# Mutating an antibody Fv against a PqqD family protein

Target, a PqqD family protein from Eubacteriales: MFIKTLKIKKGFILRELGGEFCLAYEADTNNGALDGLPSINETGIFLWDQLEKGCTPEELVSALVTKKYLDREDAEADVGEFLAKLINGKVVDYTK

Starting Fv: VH: EVQLVESGGGLVQPGGSLRLSCAASGFTISSSAMTWVRQAPGKGLEWIGYINGGSGSAYYASWAKSRSTISRDTSKNTVYLQMGSLRAEDMAVYYCARAPRPKSLTLDAWGQGTTVTVSS VL: AIRMTQSPSSFSASTGDRVTITCQASESNNGTVSWYQQKPGKAPKLLIYYIIMLRSGVPSRFSGSGSGTDFTLTISSLQPEDFATYYCAQADYGGNPQLVFGGGTKVEIK

Binder residues carry H: (heavy chain) or L: (light chain) and are numbered sequentially along each chain; target residues have no prefix. All structures and binding changes were computed, and none was measured in the lab.

The site centered on a helical stretch from E73 to N88, acidic at one end and more hydrophobic toward the other. In the starting model, CDR-L2 lay across it, with L:Y50 against G80 and E81, and L:I51, L:I52 and L:M53 on the neighboring nonpolar surface. From CDR-H3, H:R101 formed a salt bridge with D78.

## Mutant 1: H:P100T/L:Y50I

In the H:P100T/L:Y50I mutant, the predicted interaction was greatly weakened. H:P100 in CDR-H3 had only grazed E73, whereas L:Y50 in CDR-L2 had rested on G80 and E81. The mutant could not be placed reliably on the target. Losing the ring was a plausible cause, though the two mutations were not separated.

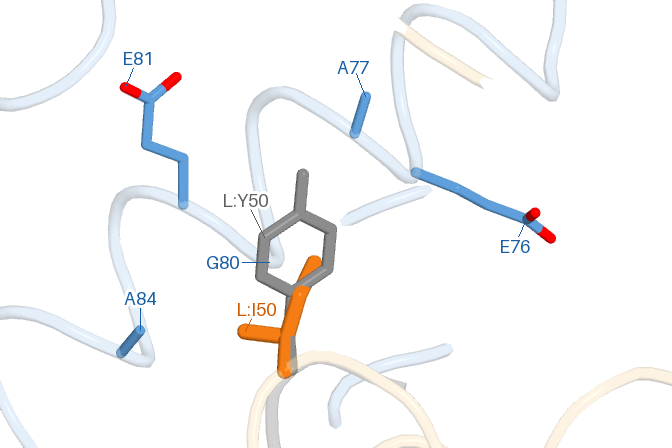
L:Y50I near E76, A77, G80, E81 and A84, with the old side chain in gray, the new one in orange and target residues in blue. Dashes in these pictures mark polar contacts in a single prediction; only those that persist from model to model count as bonds in the text.

## Mutant 2: L:Y50V

After L:Y50V, the predicted affinity was lower. Valine kept G80 and reached L83 and A84, but left E81. Nearby contacts shifted, and framework L:Y49 lost its hydrogen bond to E76. Glycine leaves an open patch on a helix, which a flat ring probably covered better than a short, branched side chain.

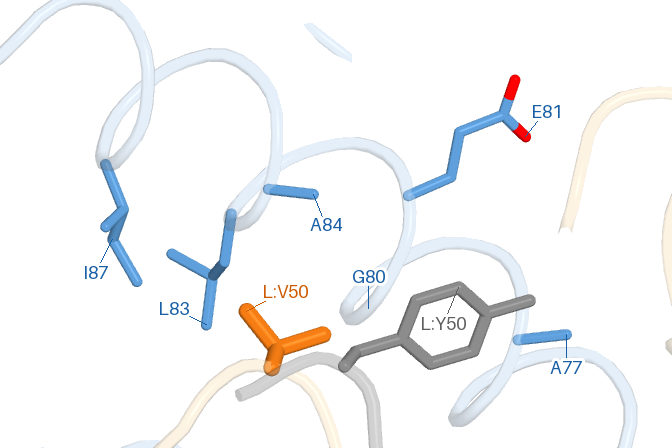
L:Y50V with A77, G80, E81, L83, A84 and I87.

## Mutant 3: H:D108S/L:R55K

Scoring of H:D108S/L:R55K placed its predicted binding above the starting design, and both mutations were carried forward. H:D108 in CDR-H3 had held a negative charge close to E73, which the neutral serine only brushed. Neither arginine nor lysine at L:55 in CDR-L2 made a lasting contact, while L:Y49 gained packing on E76. Relief of charge repulsion was the likeliest explanation, although it was not isolated.

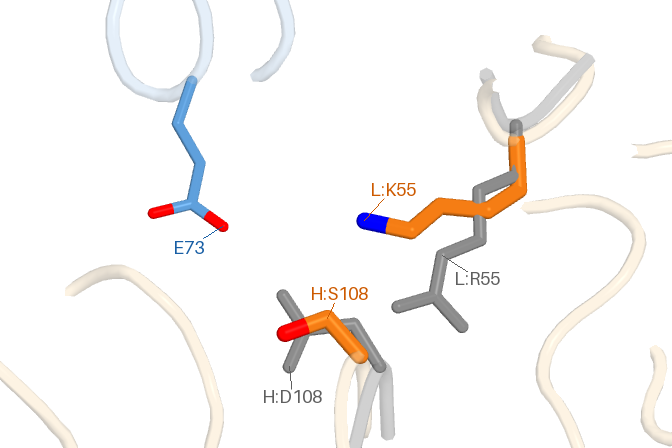
H:D108S and L:R55K with E73.

## Mutant 4: L:M53I

In the L:M53I mutant, the modelled interaction was strengthened, making this the best design so far. Methionine in CDR-L2 had touched P57, E76, V79 and G80; isoleucine kept only E76 and G80. L:S56 gained a backbone hydrogen bond to E76, but other contacts went, including a salt bridge from H:R101 to D74. The contacts alone did not explain the gain; the less flexible isoleucine may have seated the loop better.

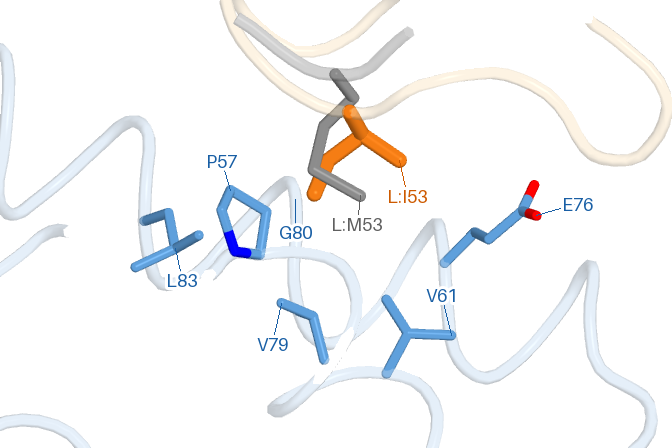
L:M53I with P57, V61, E76, V79, G80 and L83.

## Mutant 5: H:S108V/L:Y50R/L:L54G

After H:S108V/L:Y50R/L:L54G, the expected affinity was much lower, and no dependable binding pose emerged. L:Y50 had been covering A77, G80 and E81, whereas H:S108 and L:L54 (CDR-L2) had only skimmed E73 and E76. Arginine might seem suited to an acidic helix, but it may have been a poor substitute for the ring. Glycine could also have loosened the loop.

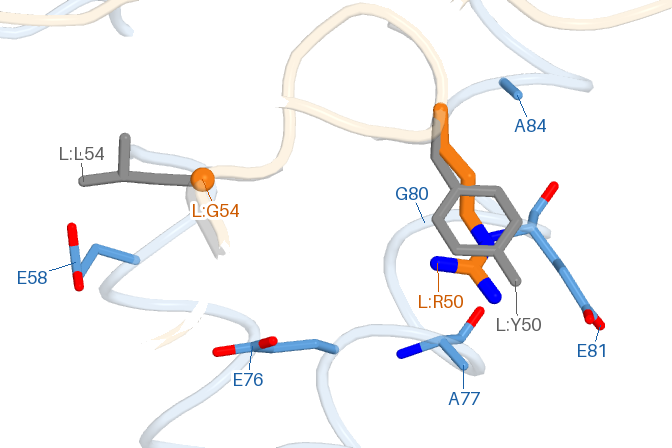
L:Y50R and L:L54G, laid onto the earlier design's pose, with E58, E76, A77, G80, E81 and A84.

## Mutant 6: H:L107P/L:I53M/L:G95P

Scoring of H:L107P/L:I53M/L:G95P put its predicted binding below the best design so far. The restored methionine regained P57 and V79, while the L:S56 backbone bond to E76 disappeared, mirroring mutant 4. H:107 in CDR-H3 and L:95 in CDR-L3 made no stable contact before or after, though the prolines could have altered their loops.

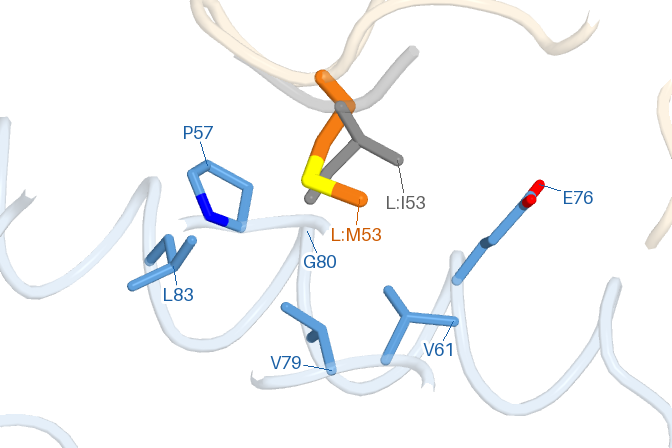
L:I53M with P57, V61, E76, V79, G80 and L83.

## Mutant 7: L:Y50I/L:K55N

In the L:Y50I/L:K55N mutant, the computed interaction was sharply weakened, and the complex had no trustworthy pose. The mutations removed both the ring over A77, G80 and E81 and a salt bridge that L:K55 had by then formed with E73. Either loss could have mattered.

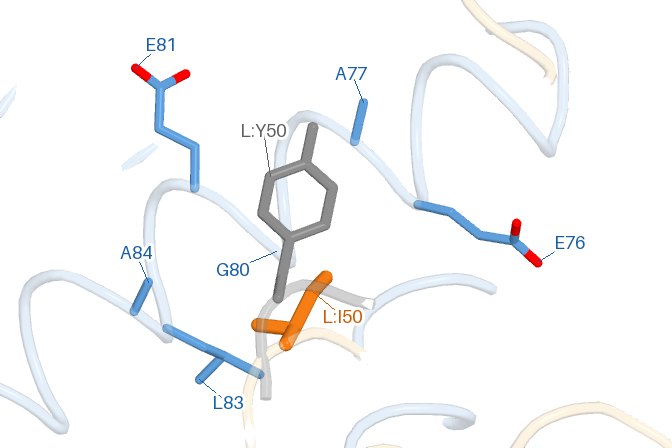
L:Y50I with E76, A77, G80, E81, L83 and A84.

## Mutant 8: H:P100F/H:R101K

After H:P100F/H:R101K, the predicted affinity was far lower. Phenylalanine packed against E73 and A77, where proline had hardly reached. Arginine had bridged both D78 and E81, but lysine kept only the D78 bridge and the packing on A77. L:I51 also came away from A84 and I87, suggesting that the bulky ring may have displaced the light chain.

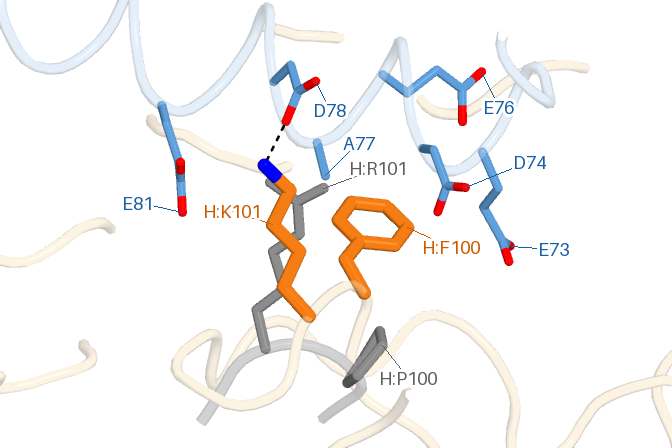
H:P100F and H:R101K with E73, D74, E76, A77, D78 and E81.

## Mutant 9: H:P100V

Scoring of H:P100V left its predicted binding about level with the best design so far, and it was not kept. Valine lost proline's faint touch on E73, while H:R101 gained packing on E81 and L:Y50 a hydrogen bond to it. Proline itself therefore seemed dispensable at this edge of the interface.

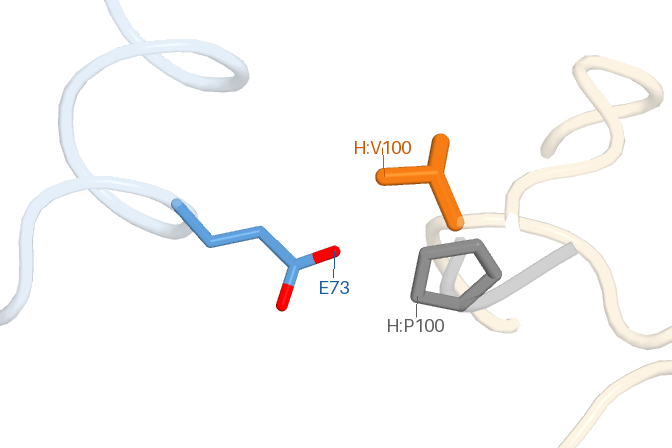
H:P100V with E73.

## Mutant 10: H:R101K/L:N29T/L:N30D

In the H:R101K/L:N29T/L:N30D mutant, the modelled interaction was weakened. Lysine stayed on A77 but formed neither of arginine's salt bridges, and L:I51 lost I87. The CDR-L1 positions L:29 and L:30 only grazed N88 before and after. This pointed tentatively to H:101, where arginine's broad guanidinium group can span neighboring carboxylates more readily than lysine's amine.

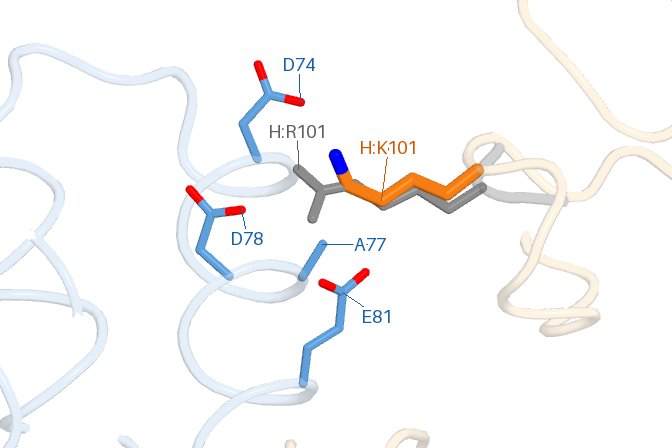
H:R101K with D74, A77, D78 and E81.

## Mutant 11: H:S108D/L:I53V

After H:S108D/L:I53V, the computed affinity was much lower. Aspartate put a negative charge back beside E73, and valine, a carbon smaller than isoleucine, kept E76 but lost G80. Repulsion and poorer filling could both have contributed.

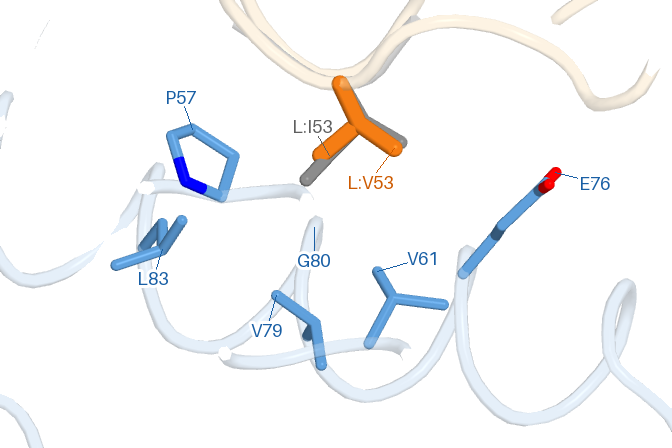
L:I53V with P57, V61, E76, V79, G80 and L83.

## Mutant 12: L:I52V/L:S56D/L:N96T

Scoring of L:I52V/L:S56D/L:N96T placed its predicted binding above the best design so far, and all three mutations were carried forward. In CDR-L2, L:V52 kept isoleucine's contacts with P57, L83, I87 and Y94, and L:I53 gained V79. L:D56 retained the backbone bond to E76 and added packing and a salt bridge with R72, at the price of a like charge near E76. L:96 in CDR-L3 stayed out of steady contact. The new charge pair was a plausible, though unisolated, source of the gain.

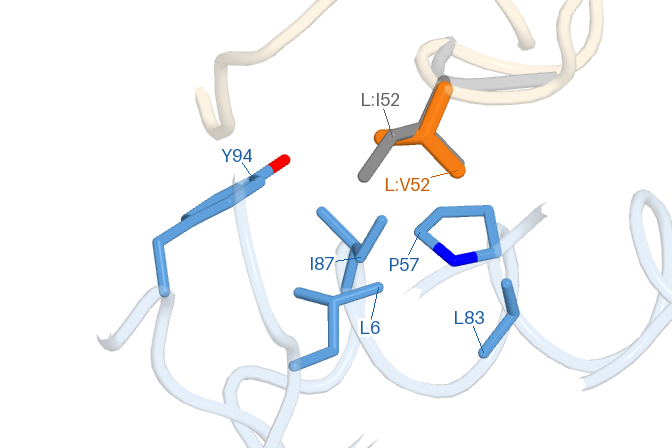
L:I52V with L6, P57, L83, I87 and Y94.

## Mutant 13: H:P100V/L:N30D/L:T32K

In the H:P100V/L:N30D/L:T32K mutant, the predicted interaction was essentially preserved, and the mutations were not kept. H:V100 brushed A77, and L:D30 maintained the backbone hydrogen bond that L:N30 now made to N88. Lysine at L:32 in CDR-L1 gave up threonine's marginal contact with A84. Another backbone bond to N88 moved from L:G31 to L:N29, apparently an even exchange.

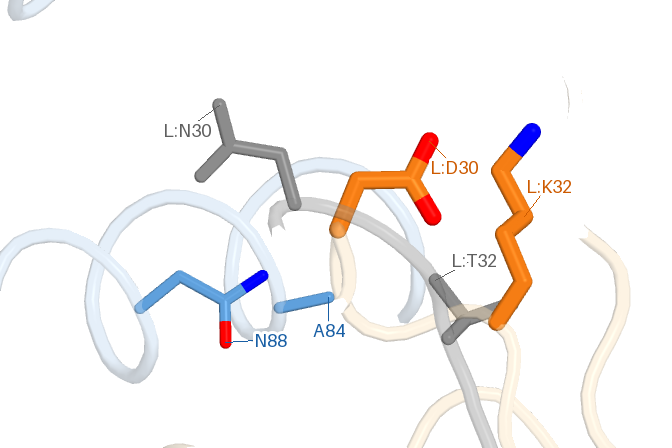
L:N30D and L:T32K with A84 and N88.

## Mutant 14: L:N30D

After L:N30D alone, the expected affinity was about the same, and the design was left unchanged. The bond to N88 persisted. Because it ran through the backbone, exchanging an amide side chain for a carboxylate probably mattered little.

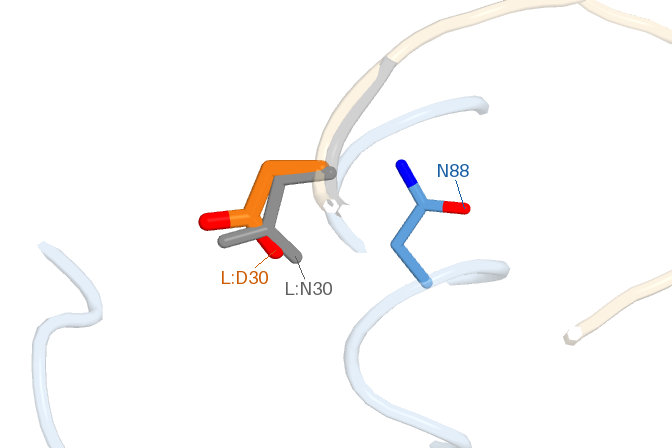
L:N30D with N88.

## Mutant 15: H:R98K/L:L54S

Scoring of H:R98K/L:L54S put its predicted binding roughly level with the best design so far, which stood. At the base of CDR-H3, lysine reproduced arginine's salt bridge with E73, suggesting that either positive side chain would serve. Serine at L:54, like leucine, scarcely met E76.

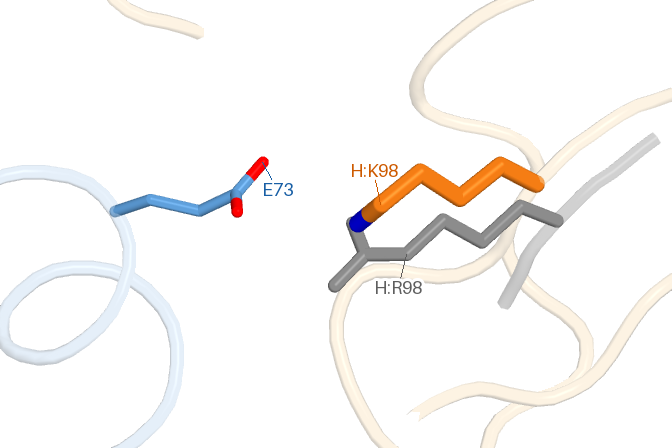
H:R98K with E73.

## Mutant 16: H:P100V/L:N30D

In the H:P100V/L:N30D mutant, the modelled interaction was preserved, and neither mutation was adopted. Valine lightly touched A77, and L:D30 held the backbone bond to N88. L:Y50 added a hydrogen bond to E81 and packing on A84 without evident benefit. The result matched those of the two single mutants.

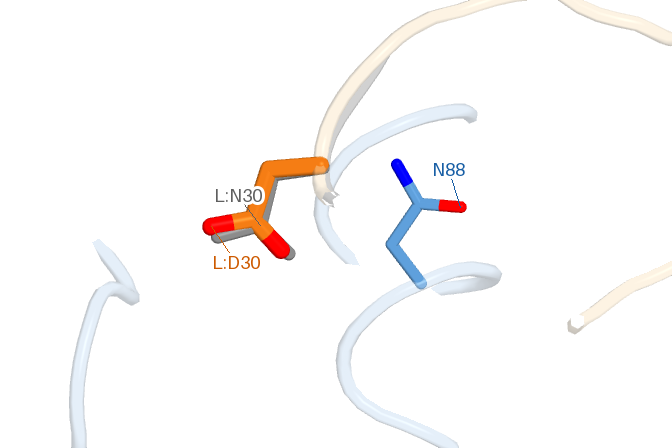
L:N30D with N88.

## Mutant 17: L:Y50K/L:I51V

After L:Y50K/L:I51V, the predicted affinity was far lower, with no reliable placement on the target. L:Y50 had covered A77, G80 and E81, and L:I51 had rested on A84 and I87. Shortening L:51 may have contributed, but as in mutant 5, a positive charge did not appear to make up for the ring.

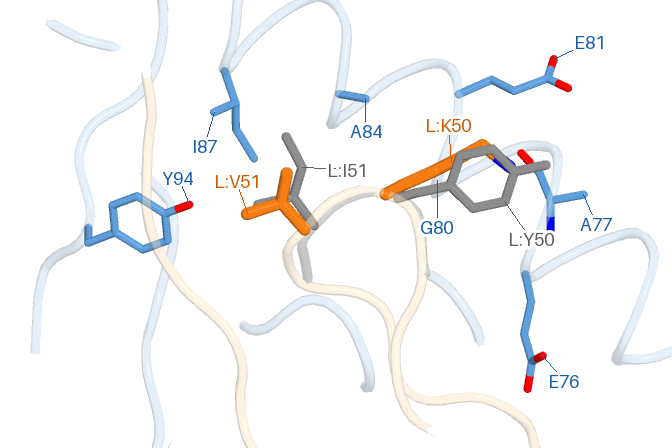
L:Y50K and L:I51V, laid onto the earlier design's pose, with E76, A77, G80, E81, A84, I87 and Y94.

## Mutant 18: H:R101K/L:N29T/L:N30D

Scoring of H:R101K/L:N29T/L:N30D in this background left its predicted binding about level with the best design so far, and it was not kept. Lysine again held A77 without the bridges to D78 and E81. L:T29 still grazed N88, and L:30 lost its backbone bond there. The contacts did not explain why these losses were tolerated. Unlike in mutant 10, L:I51 kept I87, and the mutations from mutant 12 may have steadied the interface.

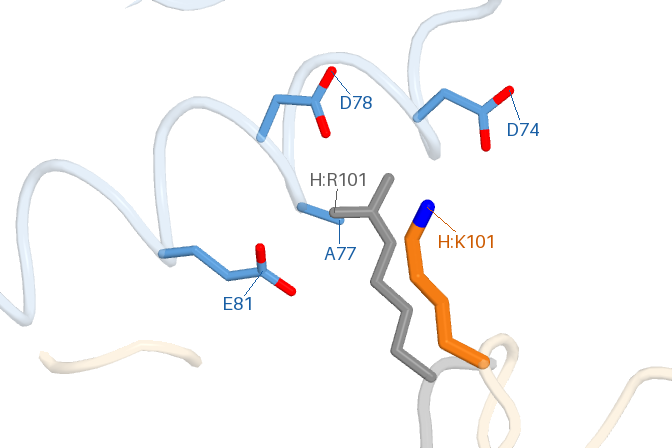
H:R101K with D74, A77, D78 and E81.

## The final design

The best design overall was mutant 12, which carried H:D108S and L:I52V/L:M53I/L:R55K/L:S56D/L:N96T. Its predicted binding was far better than that of the start, and its interface was modelled with confidence.

Final Fv: VH: EVQLVESGGGLVQPGGSLRLSCAASGFTISSSAMTWVRQAPGKGLEWIGYINGGSGSAYYASWAKSRSTISRDTSKNTVYLQMGSLRAEDMAVYYCARAPRPKSLTLSAWGQGTTVTVSS VL: AIRMTQSPSSFSASTGDRVTITCQASESNNGTVSWYQQKPGKAPKLLIYYIVILKDGVPSRFSGSGSGTDFTLTISSLQPEDFATYYCAQADYGGTPQLVFGGGTKVEIK

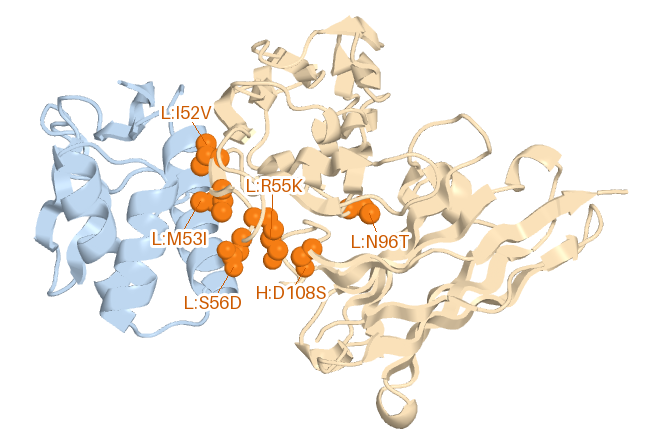
The whole final complex, with the target in pale blue, the binder in pale orange and side chains that differ from the start as orange spheres.

## What this target wants from a binder

The predictions favored an interface carried by CDR-L2, with tyrosine at L:50 lying over A77, G80 and E81. Every mutant lacking it fared worse, although only valine was tested alone, and no other aromatic was tried. Beside it, they favored branched hydrophobic side chains: isoleucine at L:51 on A84 and I87, valine or isoleucine at L:52 against P57, L83, I87 and Y94, and isoleucine at L:53 over E76, V79 and G80.

Around that core, the favored designs matched the target's charges. E73 was paired with L:K55 and with arginine or lysine at H:98, and R72 with L:D56. Arginine was the safer choice at H:101, facing D78 and E81, though lysine was tolerated in one background. N88 was held by the CDR-L1 backbone, and H:100, L:30 and L:54 accepted some modest substitutions.

The predictions argued against replacing L:Y50 with an aliphatic or basic residue, and against methionine at L:53. On the weaker evidence of combined mutations, they also disfavored aspartate at H:108 beside E73, valine at L:53 and a bulky ring at H:100.